Nanobody design against a Sutterellaceae transcriptional regulator

The target was a transcriptional regulator from Sutterellaceae, possibly a single domain of it: MNETAKSFFRSLTAEEKDAVAAKCGINRRYLNNLIYGDKRHPGVKLAAKIERATSCRITREQLRPDVDWKLLSGIL

The starting nanobody, numbered sequentially along its chain, was: EVQLVESGGGQVETGGSLRLSCQASGSFFDILAVAWFRQRPGKEREFVATILMADGKTTYGSSVKGRFTISRDNAKSTVYLQMNSLKPEDTAVYYCYAILDHSVSWGQGTQVTVSS

In silico complex, binder last:
């Protein structure tokens, strides 16, 4: 994920991070690894879930800037 | 992970045809989408065509619609770009691009040169 997405997540409270993880169907430890860990990236399917769970405050493009998301329109 | 190898490039006269191939090795059936991009001399890389692997839906760039066709052969782990009615403006390096859940891959590119 890019630095904008990391900065957003680092500004959340523990309760807010728990809510995002729950909405995405992942455990909080995995979410922390994505935020604070090196070389970890959400898959494109999870990135789309995070975008929805945050009401687009973080976009899938910020979470996976290496992906051309226009190509996946309509399947996530 | 997949590795992508393009082939089928070359030199052709205006009005001619070429078929590019993008052969995938590795996790072909995990690919979500395959696309062709091209980079014309002095230009940014631009979208040409894409195919969604789940349902075979295709989309084309406006400059190639009606002349180019993207297709696949799942048994050969290969995606094709059929290029008809070629123009000098189609001269570019053509790149295959694949999206998987946790990775993307680019081929190294194949040169297409369309002479007048």
């Amino acid at each position: 994920m890019n630095e904008t997405a990391k900065s957003f997540f680092r500004s959340l409270t523990a309760e807010e991070k728990d809510a995002v993880a729950a909405k995405c169907g992942i455990n909080r430890r995995y979410l922390n690894n994505l935020i604070y860990g090196d070389k970890r990236h959400p898959g494109v399917k999870l990135a789309a879930k995070i975008e929805r769970a945050t009401s687009c405050r973080i976009t899938r493009e910020q979470l996976r800037p290496d992906v051309d998301w226009k190509l996946l329109s309509g399947i996530l | 992970e997949v590795q992508l190898v393009e082939s089928g490039g070359g030199q052709v006269e205006t009005g001619g045809s070429l078929r590019l191939s993008c052969q995938a090795s590795g996790s072909f059936f995990d690919i979500l989408a395959v696309a062709w991009f091209r980079q014309r001399p002095g230009k940014e890389r631009e979208f040409v065509a894409t195919i969604l692997m789940a349902d075979g839906k295709t989309t084309y760039g406006s400059s190639v619609k009606g002349r180019f066709t993207i297709s696949r052969d799942n048994a050969k782990s290969t995606v094709y770009l059929q290029m008809n009615s070629l123009k000098p403006e189609d001269t570019a390096v053509y790149y295959c691009y694949a999206i998987l859940d946790h990775s993307v891959s680019w081929g190294q590119g194949t040169q297409v040169t369309v002479s007048s």

All structures and effects on binding here are computed estimates, untested by experiment.

In trial 1, the binder bearing K57→R + L100→Q + V104→I was predicted to engage the target more tightly than the starting design. In CDR3, the longer I104 kept valine's contact with target V67 and also reached D66, while Q100 only grazed target V44, as leucine had. In CDR2, R57 brushed target S73, G74 and I75, where lysine had made no lasting contact. The extra reach may have helped, though no single edit could be credited. All three entered the baseline.

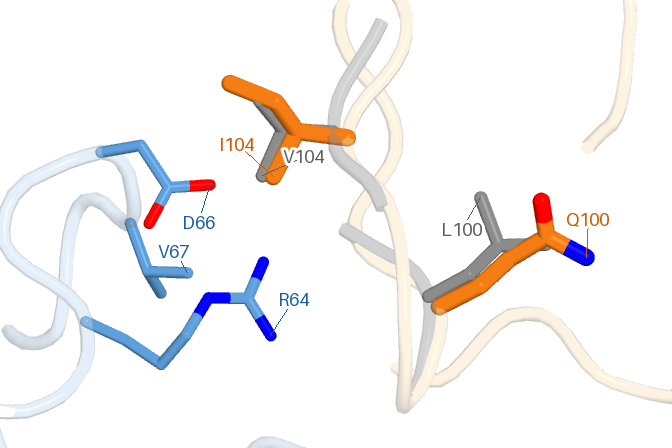
V104→I and L100→Q with target R64, D66 and V67, showing old side chains in gray, new ones in orange and target residues in blue. Each close-up shows one of several predicted models, with close polar atoms joined by dashes; only those that persist from model to model count as bonds in the text.

Trial 2 made A35→I + L52→M + Y97→E, and the predicted effect on affinity was strongly detrimental. I35 in CDR1 still met target L71, and M52 in CDR2 added target L72 to its I75 contact. In CDR3, however, Y97 had rested against target D68 and L71 and hydrogen-bonded to the D68 backbone, and glutamate did none of this. Binder T50 and I99 also lost L71. An acid beside D68 was a plausible cause, as was crowding at position 35.

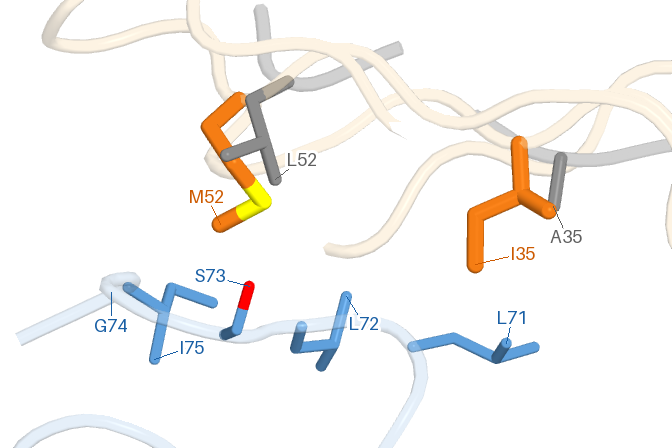
L52→M and A35→I beside target L71, L72, S73, G74 and I75.

Trial 3, L32→D + I99→L + D101→N, gave a binder likely much looser than the baseline. The complex could not be modeled reliably, so the new contacts were unknown. The edits had put a charge at CDR1 position 32 and altered two central CDR3 residues: I99, which lay against target V67, L71 and L72, and D101, which hydrogen-bonded to the target backbone at V44, K45 and R64.

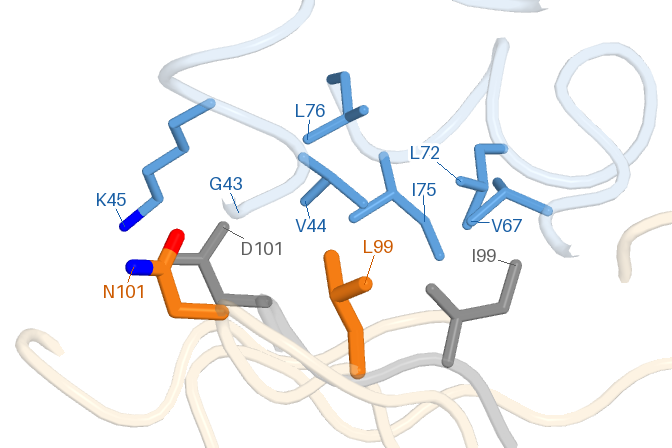
D101→N and I99→L with target G43, V44, K45, V67, L72 and I75.

Making L32→N alone in trial 4 sent predicted binding sharply down. Like leucine, asparagine only skimmed target V44, K45, L72 and I75, although binder D101 no longer rested against K45. So small a change in contacts did not explain the size of the loss. Leucine may have suited these mostly hydrophobic neighbors better, or supported the shape of CDR1.

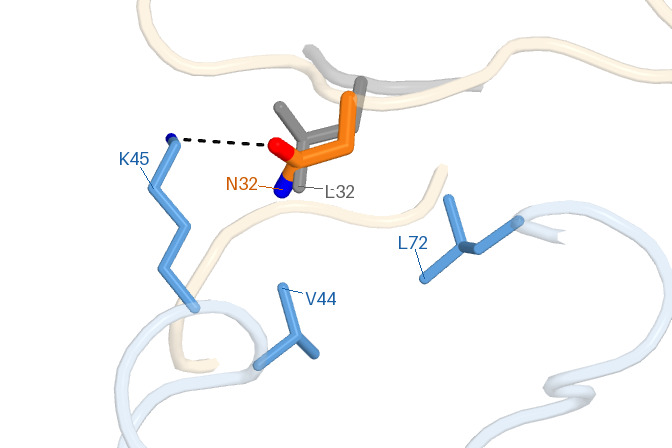
L32→N near target V44, K45 and L72.

With V34→T + L52→I in place in trial 5, the target was predicted to be engaged better than by the baseline. CDR1 position 34 stayed clear of the target with either residue, and I52 lay against target I75 just as leucine had. The contacts offered no explanation, though the more rigid, β-branched isoleucine may have steadied its strand. Both edits were carried forward.

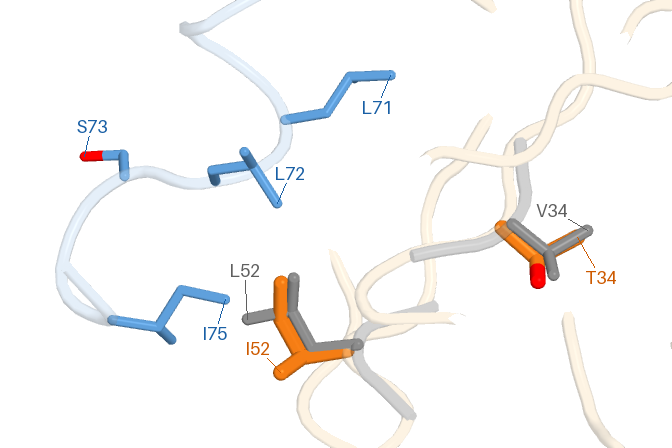
L52→I and V34→T with target L71, L72, S73 and I75.

In trial 6, the binder bearing A35→V + I52→W + H102→E was predicted to hold the target far less tightly than the baseline. No dependable model of the complex emerged. In the baseline, A35 met target L71, I52 met target I75, and H102 in CDR3 lay over target G43. Added bulk at the two hydrophobic contacts or a charge against the glycine could each have been responsible.

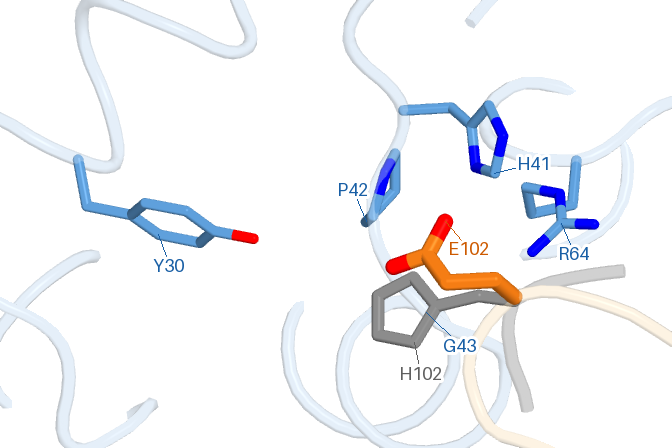
H102→E beside target Y30, H41, P42, G43 and R64.

For D101→N + S103→R in trial 7, the computed effect on affinity was detrimental. N101 preserved aspartate's contacts with target G43 and K45 and its hydrogen bonds to V44, K45 and R64. Next along CDR3, R103 only brushed target R64, as serine had. Since the contacts held, charge was a possible explanation: the pair removed an acid and added a base near the positive K45 and R64.

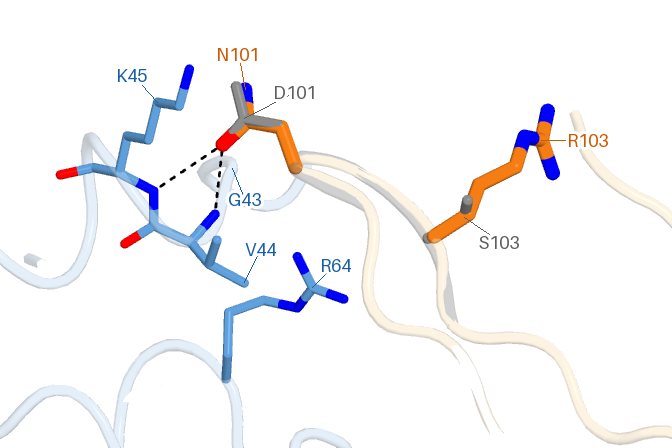
D101→N and S103→R with target G43, V44, K45 and R64.

Trial 8 tried A33→V + D101→E, and the result was likely a looser binder than the baseline. In CDR1, V33 pressed against target L71 and L72, which alanine had only grazed, but binder A35 lost its contact with L71. E101 kept the charge and hydrogen bonds of aspartate while giving up target G43. The added hydrophobic contact evidently did not compensate for the other changes.

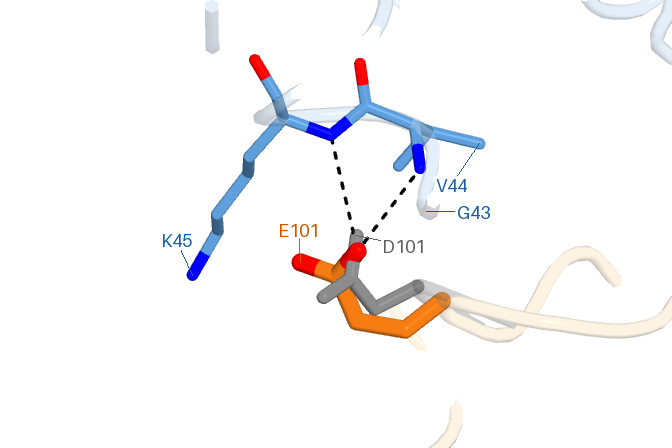
D101→E beside target G43, V44 and K45.

When trial 9 made I104→K, predicted binding fell steeply. Isoleucine sat only lightly against target D66 and V67 in this baseline, whereas lysine formed a salt bridge with D66 and a hydrogen bond to its backbone. Meanwhile, binder Y97 lost its hold on target D68 and binder I99 lost V67, although L32 and I52 picked up target L72. The new ion pair seemed to come at the expense of the surrounding CDR3 fit.

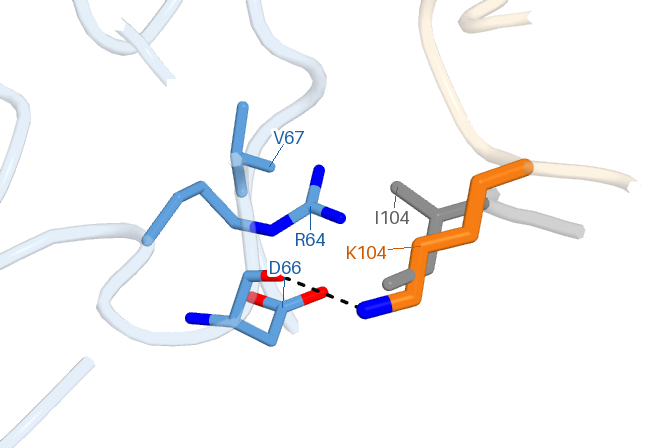
I104→K with target R64, D66 and V67.

With Y97→D + I99→K in trial 10, modeled engagement was far worse than the baseline's, and the binder could not be placed with any certainty. Both edits put charges where uncharged side chains had covered target L71, and I99 had also covered V67 and L72. Burying charge against such a hydrophobic patch is usually costly, and target D68 may also have repelled the new aspartate.

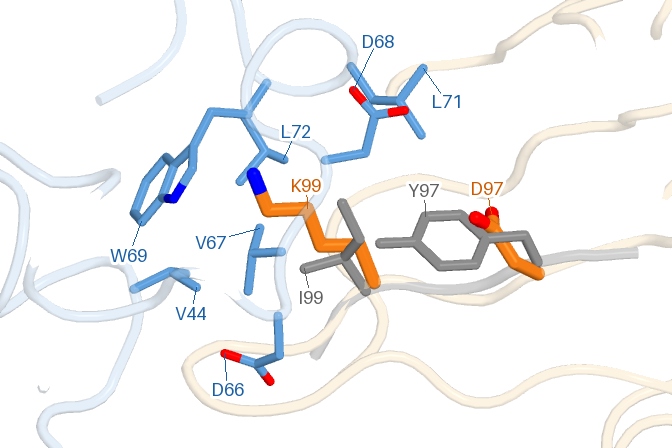
I99→K and Y97→D, laid onto the earlier design's pose, near target V67, D68, L71 and L72.

In trial 11, the binder bearing S103→A was predicted to engage the target about as tightly as the baseline. Both side chains made only glancing contact with target R64, which suggested that the serine hydroxyl contributed little. The baseline kept S103.

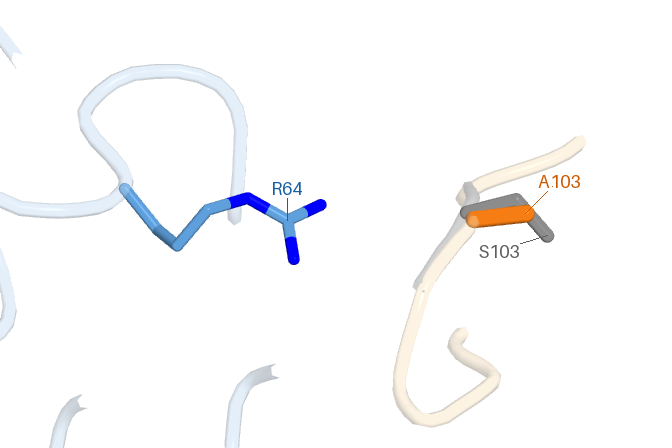
S103→A next to target R64.

The expected effect on affinity of A35→G + R57→L, in trial 12, was heavily detrimental. The modeled arrangement was too uncertain to read contacts from. Glycine removed the methyl group that had touched target L71 and may have loosened the strand, while leucine replaced a long polar side chain beside the target's S73 to I75 loop. Their effects could not be separated.

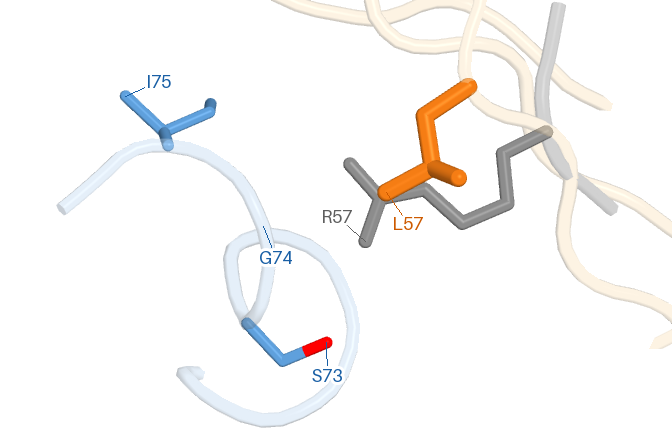
R57→L beside target S73, G74 and I75.

Trial 13, L32→E, yielded a binder likely looser than the baseline. Glutamate traded leucine's light contacts with target V44, K45, L72 and I75 for a salt bridge to K45. The loss was smaller than with asparagine, perhaps because the ion pair repaid part of the cost. Both single edits pointed to a preference for a hydrophobic residue here.

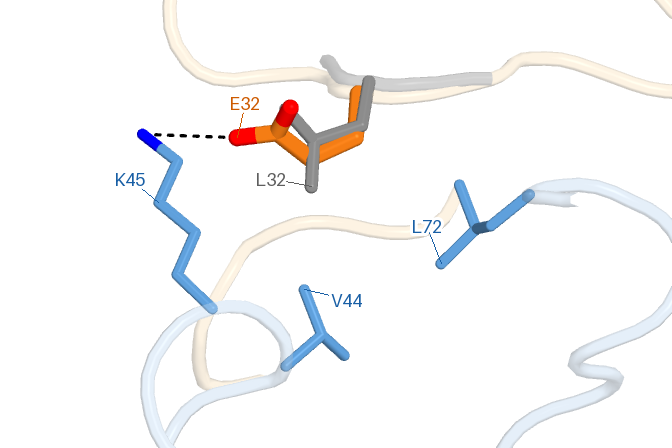
L32→E with target V44, K45 and L72.

Making D101→E by itself in trial 14 lowered predicted binding. Glutamate retained the hydrogen bonds and added a salt bridge to target K45, but again lost contact with G43. This showed that the edit was unfavorable even without A33→V. The shorter aspartate probably fitted more closely against the target backbone at the start of the V44 helix.

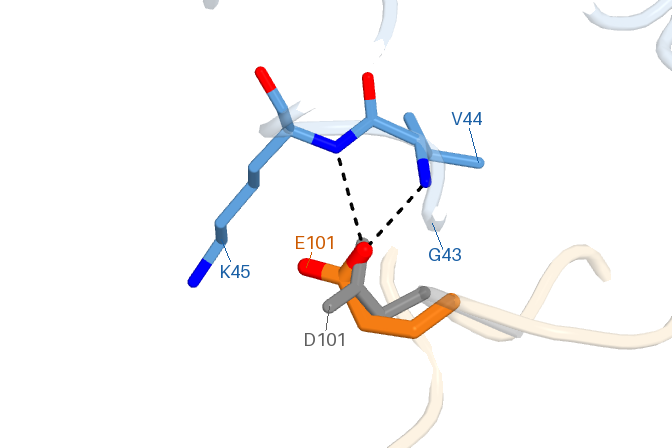
D101→E near target G43, V44 and K45.

With T50→Y + R57→K in trial 15, the target was predicted to be engaged much worse than by the baseline. In CDR2, Y50 still met target L71, as threonine had, while the return to lysine gave up the light contacts with target S73, G74 and I75. These changes hardly accounted for so large a drop, although the tyrosine ring may have been too bulky beside L71.

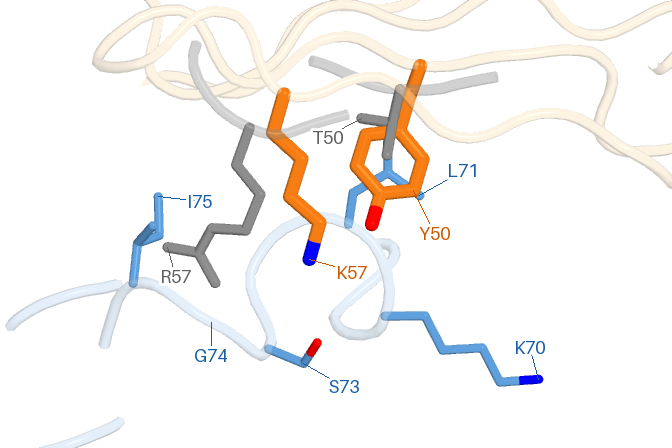
T50→Y and R57→K with target K70, L71, S73, G74 and I75.

In trial 16, the binder bearing T50→L + H102→S + I104→W was predicted to bind far less tightly than the baseline, and no trustworthy placement was found. The edits enlarged the side chain facing target L71, removed the ring over target G43 and put a large aromatic group near target D66 and V67. Any of these could have upset the fit.

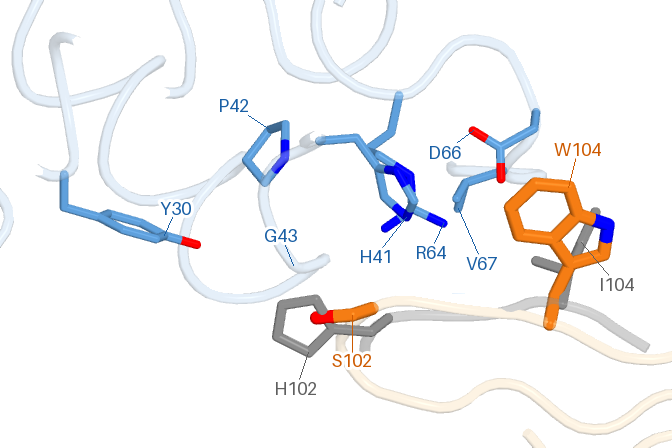
H102→S and I104→W near target H41, P42, G43, R64, D66 and V67.

Trial 17 combined I52→V + Q100→Y + I104→W, with a strongly detrimental predicted effect on affinity. V52 still met target I75, and Y100 stayed marginal to target V44. W104 gained a hydrogen bond to target D66, and binder R57 gained one to the S73 backbone, but binder Y97 lost target D68. The echo of I104→K suggested that long or bulky residues at 104 shifted CDR3, though tryptophan was never tested alone.

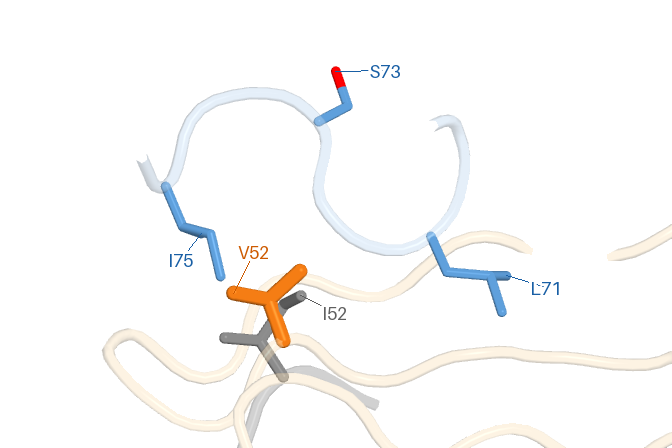
I52→V beside target L71, S73 and I75.

Trial 18, Y97→H, gave a binder likely tighter than the baseline. Histidine only grazed target L71 and gave up tyrosine's contact and hydrogen bond with D68, while binder R57 gained a hydrogen bond to the target S73 backbone. The D68 bond was therefore dispensable, and its loss alone was unlikely to explain the earlier drops. The smaller, largely neutral ring may have let the binder settle differently without bringing an acid near D68. The edit was kept.

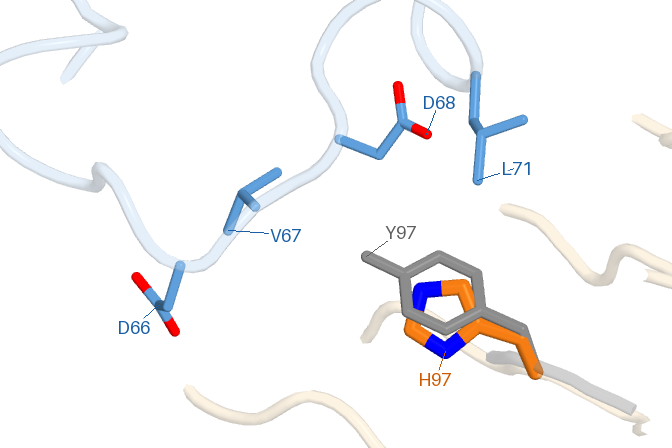
Y97→H with target D66, V67, D68 and L71.

The best design overall carried V34→T + L52→I + K57→R + Y97→H + L100→Q + V104→I. It was predicted to bind far better than the starting nanobody, with a confidently modeled interface. Its sequence was: EVQLVESGGGQVETGGSLRLSCQASGSFFDILATAWFRQRPGKEREFVATIIMADGRTTYGSSVKGRFTISRDNAKSTVYLQMNSLKPEDTAVYYCHAIQDHSISWGQGTQVTVSS

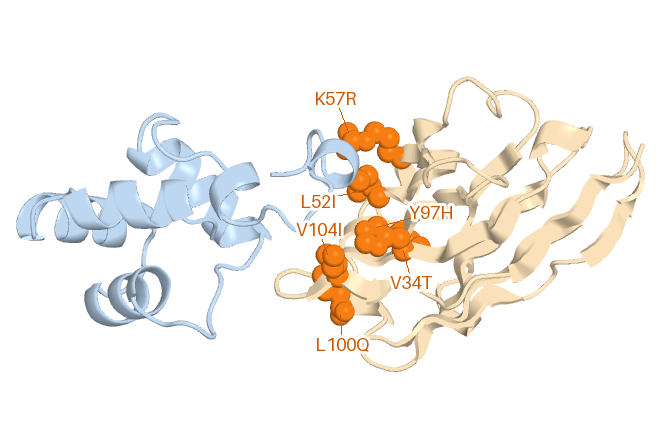
The whole final complex, with the target in pale blue, the binder in pale orange and side chains that differ from the start as orange spheres.

The predictions favored a binder that enclosed target L71 with uncharged side chains: small A35 and T50, the framework rings F37 and F47, and hydrophobic I99, which also covered target V67 and L72. A second anchor was the short acid D101, bonded to the target backbone at V44, K45 and R64, with H102 lying over target G43 and bonding to the H41 backbone. Around these anchors, the favored binder residues were isoleucine at 52 against target I75, arginine at 57 toward S73, isoleucine at 104 beside D66, leucine at 32 and histidine at 97. Position 103 accepted serine or alanine.

The predictions argued against polar replacements for binder L32, a longer acid at 101 and lysine at 104. On weaker evidence from combined edits, they also disfavored resizing 35, enlarging 50, tryptophan at 52 or 104, acids at 97 and charge at 99. New salt bridges to target K45 or D66 each came with weaker predicted binding, so close fit appeared to matter more on this surface than added ion pairs.